# Minibinder variants against Arabidopsis GNAT10

The target was chloroplastic GCN5-related N-acetyltransferase 10 (GNAT10) from Arabidopsis thaliana.

Target sequence: CASTESLTSLTQNNAAEIELKYLVSQHGWDVRRLNRDDEDEIRRVSLVQAEAFHIPLALFDDFFFMFFQAEVLSALLYKLKNSPPDRYACLVAEQTSETETLSSSSVVGVVDVTAQTESSVLRYFPGVEEYLYVSGLAVSKSQRRKKMASTLLKACDVLCYLWGFKLLALRAYEDDAAARNLYSNAGYSVVETDPLWTSTWIGRKRRVLMSKRFS

Starting binder sequence: DPEAQALAWEALRLLNQGESWEALSKLDEAIKINPENAQVYLRYGLILMMKGRHDEAVRAFERAVEVAPTDPVAKYALEIAKMLKE

Computed backbone of the complex, before any changes:
């Protein structure tokens, strides 16, 4: 993989940058890693995450949303500063349009990918010492949300390959049929011992562990 | 107190991923280790407000104000929580 410099640099730079920056481009969506040196992008990502996971209040929602977003931003900054770059990635989705000029406003979907070694997962996969955990899938209220989410999940596959992992894992709420269908269509399968595991989770919403293996 | 701090950061990670029940559990552990951390009580109260558990949120914000009496966020959050309790 040699560095290339060229007097036709605009076309070659665009091609090289697309190959180096974007992990997946399909269905009108481009997915790449969050630029950790771009403060505006980090704030935009925290907004997308906060909008996706905030439970709105009837009154004073503006205050509590700002408070929630500040906490989400703090957590994102912490992970970016304290995680090795080959063991954590925040993936961002933006529209493929070549006319998109507002970079900080272009991010409309995110997902986190983290290398983990937790026994709560590994006990189902003898011989596997670590895996990539997919979490925090969040897409803005935009058109084509399912296509955006599937493109983000495909980018997780690419990272899994690039980082040399053989297993992707995630959790979905048992009663969230839309999320489970999305993950199933992306190639994730429910782990067979999950019902016994979830029966020990009394008093909480049950989740199912789902995984995707690569050979 | 590094263990309590680690738990509080784990709770933020869980909140960021939409796993609020697990976040509350981590904050409970952090409180047991260091009951004088106002940020833990603020995060606890925030989650409880989002889940509609206003009585518990008032108690969490009261603890935040006790620990950090000059924190305007804690004071304002407590006032709002009291109004929404009814």
């Amino acid at each position: 993989c040699a560095s290339t410099e060229s007097l036709t640099s605009l076309t070659q730079n665009n091609a090289a940058e697309i190959e180096l920056k974007y992990l997946v481009s399909q269905h009108g969506w481009d997915v790449r890693r969050l630029n950790r040196d771009d403060e505006d992008e980090i704030r935009r990502v925290s907004l997308v995450q906060a909008e996706a996971f905030h439970i709105p209040l009837a009154l004073f929602d503006d205050f509590f949303f700002m408070f929630f977003q500040a906490e989400v931003l703090s957590a994102l900054l912490y992970k970016l500063k304290n995680s090795p770059p080959d063991r954590y990635a925040c993936l961002v989705a933006e529209q493929t349009s070549e006319t998109e000029t507002l970079s900080s406003s272009s991010v409309v979907g995110v997902v986190d990918v983290t290398a983990q070694t937790e026994s709560s997962v590994l006990r189902y996969f003898p011989g596997v010492e670590e895996y990539l955990y997919v979490s925090g899938l969040a897409v803005s209220k935009s058109q084509r949300r399912k296509k955006m989410a599937s493109t983000l999940l495909k980018a997780c596959d690419v990272l899994c390959y690039l980082w040399g992992f053989k297993l992707l894992a995630l959790r979905a709420y048992e009663d969230d049929a839309a999320a489970r269908n999305l993950y199933s269509n992306a190639g994730y399968s429910v782990v067979e011992t999950d019902p016994l595991w979830t029966s020990t989770w009394i008093g909480r919403k049950r989740r199912v562990l789902m995984s995707k293996r690569f050979s | 107190d590094p263990e309590a701090q680690a738990l509080a950061w784990e709770a933020l990670r869980l909140l960021n991923q939409g796993e609020s029940w697990e976040a509350l559990s981590k904050l409970d552990e952090a409180i047991k280790i260091n009951p004088e951390n106002a940020q833990v009580y603020l995060r606890y109260g925030l989650i409880l407000m989002m889940k509609g558990r206003h009585d518990e949120a008032v108690r969490a914000f009261e603890r935040a104000v006790e620990v950090a009496p000059t924190d305007p966020v804690a004071k304002y959050a407590l006032e709002i929580a009291k109004m929404l309790k009814e």

None of these binders was made or assayed; all structures and binding effects are predictions.

## S20->E

In this model, S20->E appeared to leave the binder worse at binding the target. S20, in binder helix 2, had no consistent contact with the target, and the glutamate variant could not be placed reliably. No lost contact explained the result, although a charged side chain may have been unsuitable here. The starting sequence remained the best design so far.

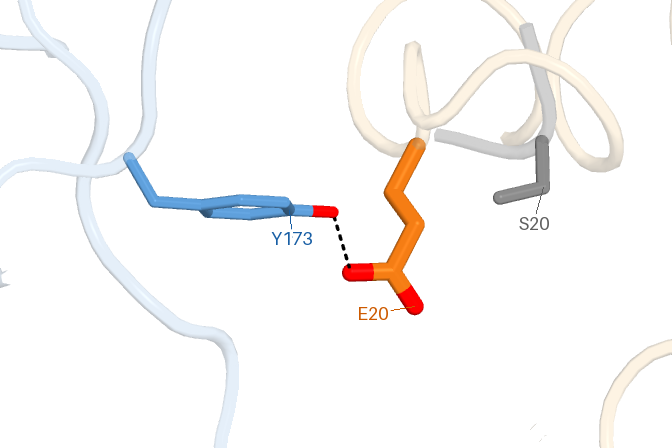
S20->E near target Y173, with the earlier binder overlaid on the new pose, the old side chain in gray, the new one in orange and the target residue in blue. In every panel, a dashed line is a polar contact in that particular model; some don't hold up in repeat predictions, and the text doesn't count them.

## H54->L

The predicted effect of H54->L on binding was unfavorable. This histidine, in binder helix 4, did not steadily engage the target, and the pose became uncertain with a hydrophobic leucine in its place. The contacts offered no explanation, and the replacement was dropped.

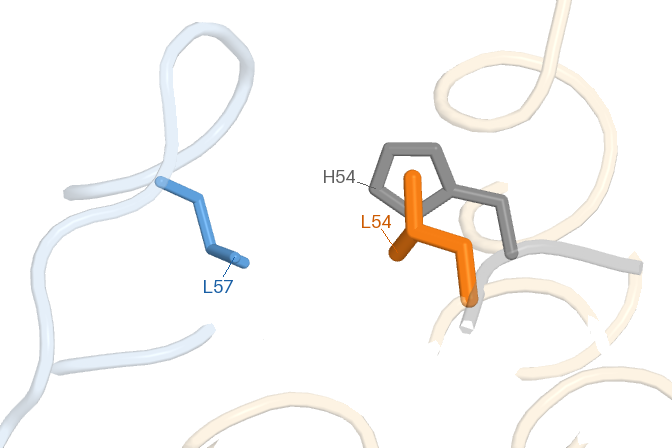
Binder replacement H54->L, shown with target L57.

## S20->F

With S20->F, the binder was predicted to bind the target more tightly. Whereas the helix 2 serine had lacked a regular partner, phenylalanine packed against target I55. Together with the glutamate result, this suggested that position 20 faced a nonpolar surface, which an aromatic ring could cover but where a carboxylate would be costly to bury. S20->F was carried forward.

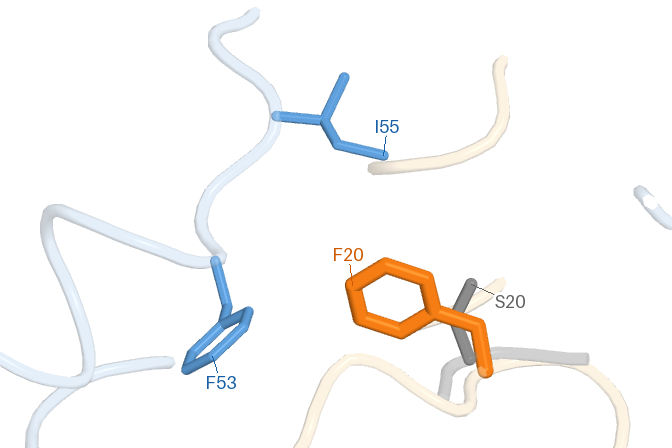
S20->F, shown with target F53 and I55.

## V73->G

In this model, V73->G appeared to leave the binder far worse at binding than the best design so far. V73, in binder helix 5, only grazed target F63, and the glycine variant had no dependable pose. So slight a contact hardly accounted for so large an effect. Glycine favors helices poorly and lacks a side chain, so it may have loosened the binder's own structure. Valine was retained.

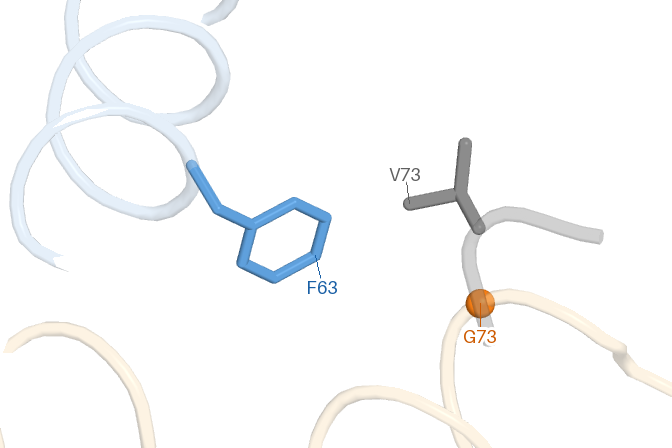
V73->G, shown with target F63.

## L12->K

The computed effect of L12->K on binding was strongly unfavorable. L12, in binder helix 1, lay against target E71 and A75, whereas the lysine variant gave no well-defined complex. Although lysine could in principle have paired with E71, the result suggested that nonpolar packing against the target helix mattered more. Leucine was kept.

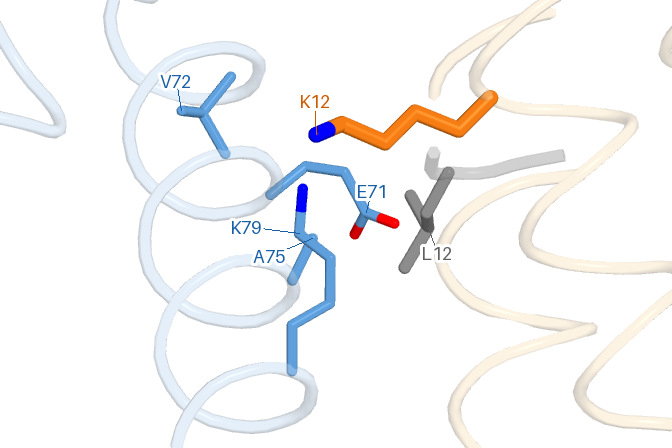
L12->K, shown with target E71, V72, A75 and K79.

## I80->K

With I80->K, the binder was predicted to bind less tightly. I80, in binder helix 5, nestled among target F60, F63 and F64, and its replacement left the binding mode uncertain. Isoleucine suited this cluster of phenylalanines, where a lysine charge would probably have lost water without gaining an acidic partner. The variant was set aside.

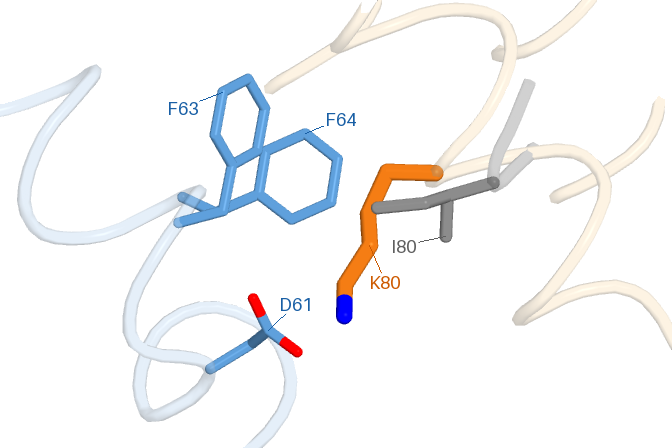
I80->K, shown with target D61, F63 and F64, with the earlier binder overlaid on the new pose.

## S25->R

In this model, S25->R appeared to make the binder worse at binding the target. S25, in binder helix 2, had no persistent target partner, and the arginine variant could not be positioned with confidence. The added bulk or positive charge may have been responsible, but the contacts did not establish a cause. The best design so far was unchanged.

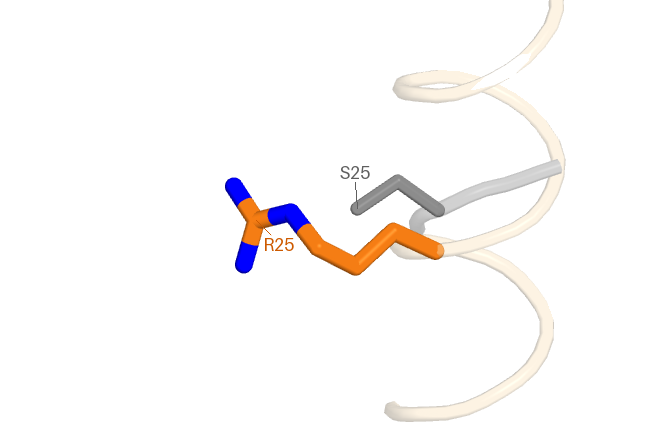
S25->R, with no target residue near enough to be drawn.

## S25->D

For binding to the target, S25->D was predicted to be strongly favorable. Unlike the unengaged helix 2 serine, aspartate formed a hydrogen bond to target W201 and a salt bridge with target R204. Elsewhere, binder L12 gained packing against target S74, and binder N16 gained hydrogen bonds to target Q49 and the backbone of target V72.

Charge complementarity with R204 was a plausible explanation, and it also fitted the poorer result with arginine, which R204 would tend to repel. S25->D joined S20->F in the best design so far.

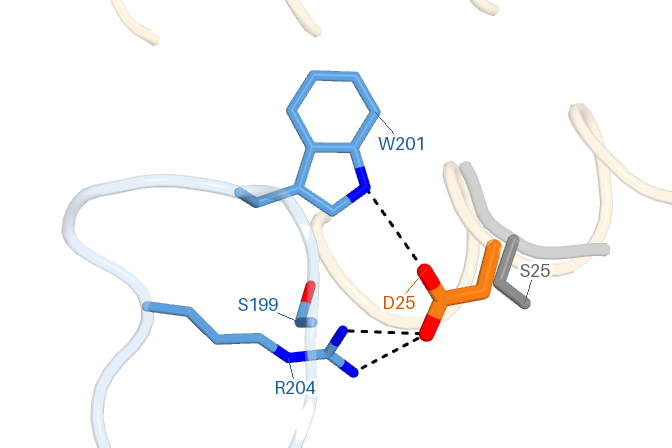
S25->D, shown with target S199, W201 and R204.

## E22->M

With E22->M, the binder was expected to bind far less tightly. E22, in binder helix 2, formed salt bridges with target R204 and R207 and also rested against R207. The methionine variant yielded no reliable pose. Methionine has a similar reach but no charge, which pointed to the carboxylate as the important feature beside these arginines. Glutamate was retained.

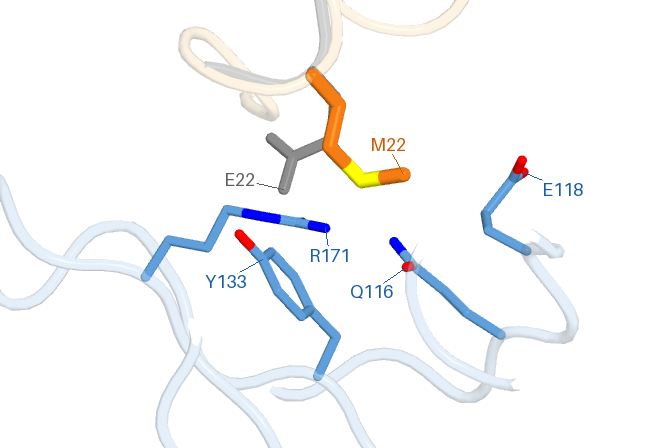
E22->M, shown with target Q116, E118, Y133 and R171, with the earlier binder overlaid on the new pose.

## L46->Y

In this model, L46->Y appeared to weaken binding. L46, in binder helix 3, packed against target F67 and F68. Tyrosine kept those partners, reached target H54 and F64, and hydrogen-bonded to that histidine.

The contacts of binder helix 1 changed as well. Its N16 gained packing against target V72, but its L12 lost target E71 and S74, and its L15 lost target F68. Like charges also drew close, with binder E10 near target E118 and binder R13 near target K79. The larger ring may have shifted the binder, costing more elsewhere than it gained locally. Leucine was kept.

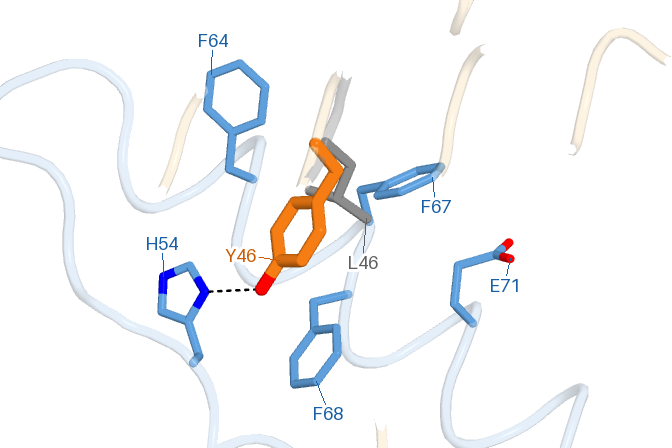
L46->Y, shown with target H54, F64, F67, F68 and E71.

## R13->Y + N16->G

The modelled effect of R13->Y + N16->G on binding was favorable. Both positions lay in binder helix 1. R13 had packed against target K79; tyrosine preserved that contact and added a hydrogen bond to target D112. N16 had hydrogen-bonded to target Q49, K79 and the V72 backbone and rested on A75, whereas glycine only brushed target Q49, F53, V72 and A75. Binder D25 also lost its hydrogen bond to target W201, and binder K51 its packing against target I55.

Removing a positive charge beside K79 may have helped, and glycine may have allowed a closer fit. Neither replacement was examined alone, so the gain could be assigned only to the pair. Both were carried forward.

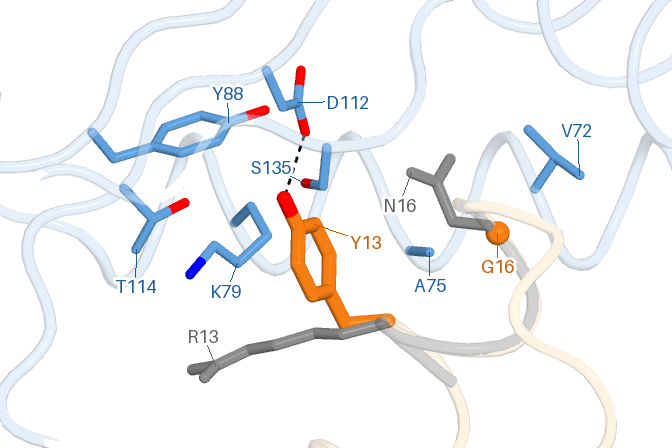
R13->Y + N16->G, shown with target V72, A75, K79, Y88, D112, T114 and S135.

## W21->Q

With W21->Q, the binder was predicted to hold the target less tightly. W21, in binder helix 2, lay against target W201 and R204, and glutamine kept only R204. Binder E22 gained a hydrogen bond to target Y173, but packing was lost between binder R53 and target W201 and between binder V73 and target F67. The broad indole ring probably supported the target loop in a way that a smaller, polar amide could not. Tryptophan was retained.

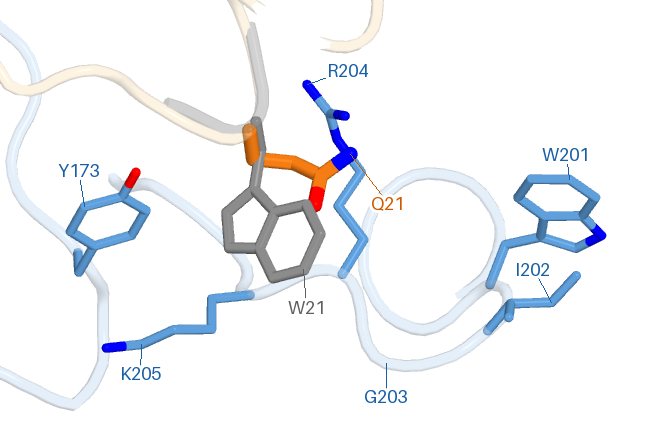
W21->Q, shown with target Y173, W201, I202, G203, R204 and K205.

## Q17->Y + L46->Y

In this model, Q17->Y + L46->Y appeared to leave the binder far worse at binding the target. Q17, in binder helix 1, hydrogen-bonded to target D112, S135 and the G136 backbone. Tyrosine packed against these residues but kept only the hydrogen bond to D112. In binder helix 3, Y46 again added target H54 and F64 to the leucine's partners, F67 and F68.

Binder L12 lost packing against target S74, binder F20 lost target I55, and binder Y13 exchanged its hydrogen bond to target D112 for packing against target Y78. Binder E22 gained a hydrogen bond to target Y173 but approached the like-charged target D194. The two bulky rings may have disturbed the overall fit. Because L46->Y alone had been unfavorable in an earlier background, the contribution of Q17->Y remained unclear. Neither was adopted.

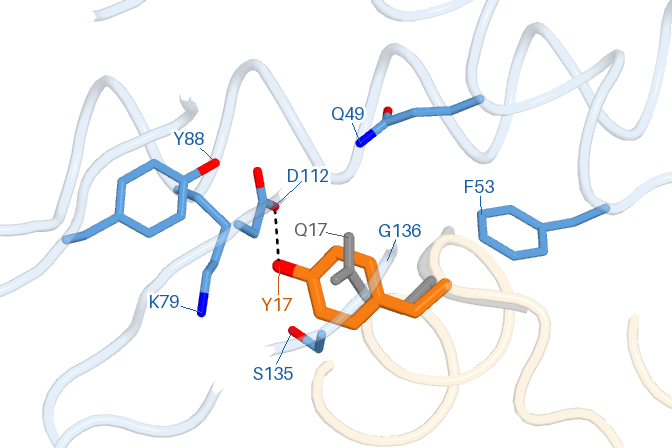
Q17->Y, shown with target Q49, F53, K79, Y88, D112, S135 and G136.

## F20->W + R43->N

The predicted effect of F20->W + R43->N on binding was unfavorable. In binder helix 2, tryptophan contacted target F53, I55 and F68, just as F20 did in the best design so far. In binder helix 3, asparagine still touched target E71 but could not reproduce the salt bridge made by R43. Binder W9 gained packing against target S74, and binder Y13 against target Y88 and D112, while binder L12 lost target S74 and binder L84 lost target F60.

Loss of the salt bridge was a plausible cause, although the effect of the larger ring could not be separated from it. The pair was not carried forward.

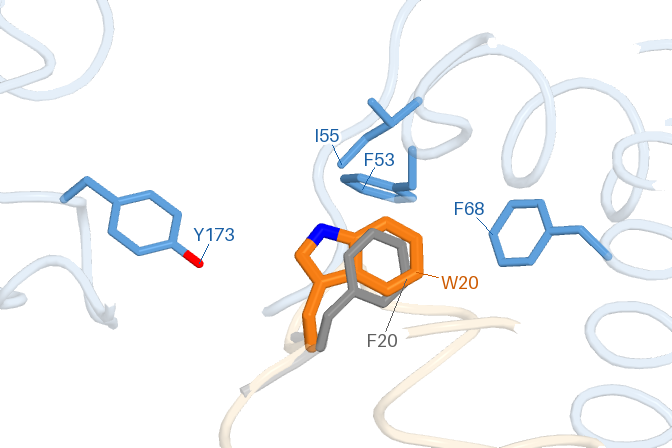
F20->W, shown with target F53, I55, F68 and Y173.

## R13->Y + N16->G + S20->F + S25->D

The best design overall combined these four replacements. It was predicted to bind far better than the starting design, and its interface was modelled with confidence.

Final binder sequence: DPEAQALAWEALYLLGQGEFWEALDKLDEAIKINPENAQVYLRYGLILMMKGRHDEAVRAFERAVEVAPTDPVAKYALEIAKMLKE

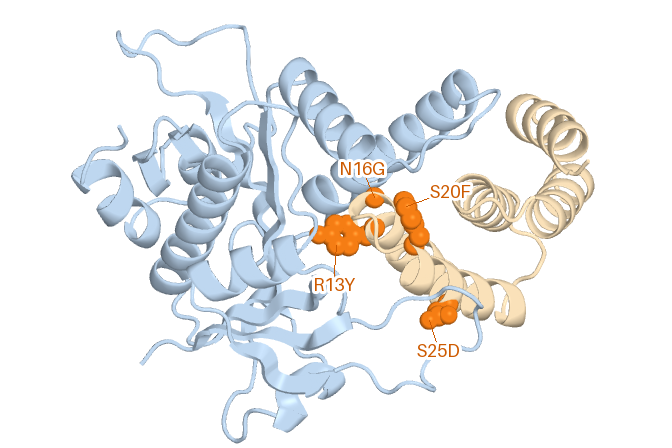
The whole final complex, with the target in pale blue, the binder in pale orange and the side chains that differ from the start as orange spheres.

The predictions favored a binder that covered the target's phenylalanine-rich surface with nonpolar side chains. Binder F20 met target F53, I55 and F68, binder L46 met target F67 and F68, and binder I80 met target F60, F63 and F64. Around target W201, R204 and R207, they favored tryptophan at binder position 21 and acidic residues at 22 and 25. In binder helix 1, the preferred arrangement was leucine at 12 and tyrosine at 13 together with glycine at 16. The best design also kept the hydrogen bonds of Q17 and the salt bridge from R43 to target E71, although neither position was varied alone.

The predictions disfavored lysine at the packing positions 12 and 80 of the binder, glutamate at 20, arginine at 25, and loss of the ring at 21 or the charge at 22. Glycine at binder position 73 and leucine at 54 also fared poorly, despite little or no target contact there beforehand. Tyrosine at 46 was disfavored as well, its added local contacts coming with lost packing elsewhere in the interface.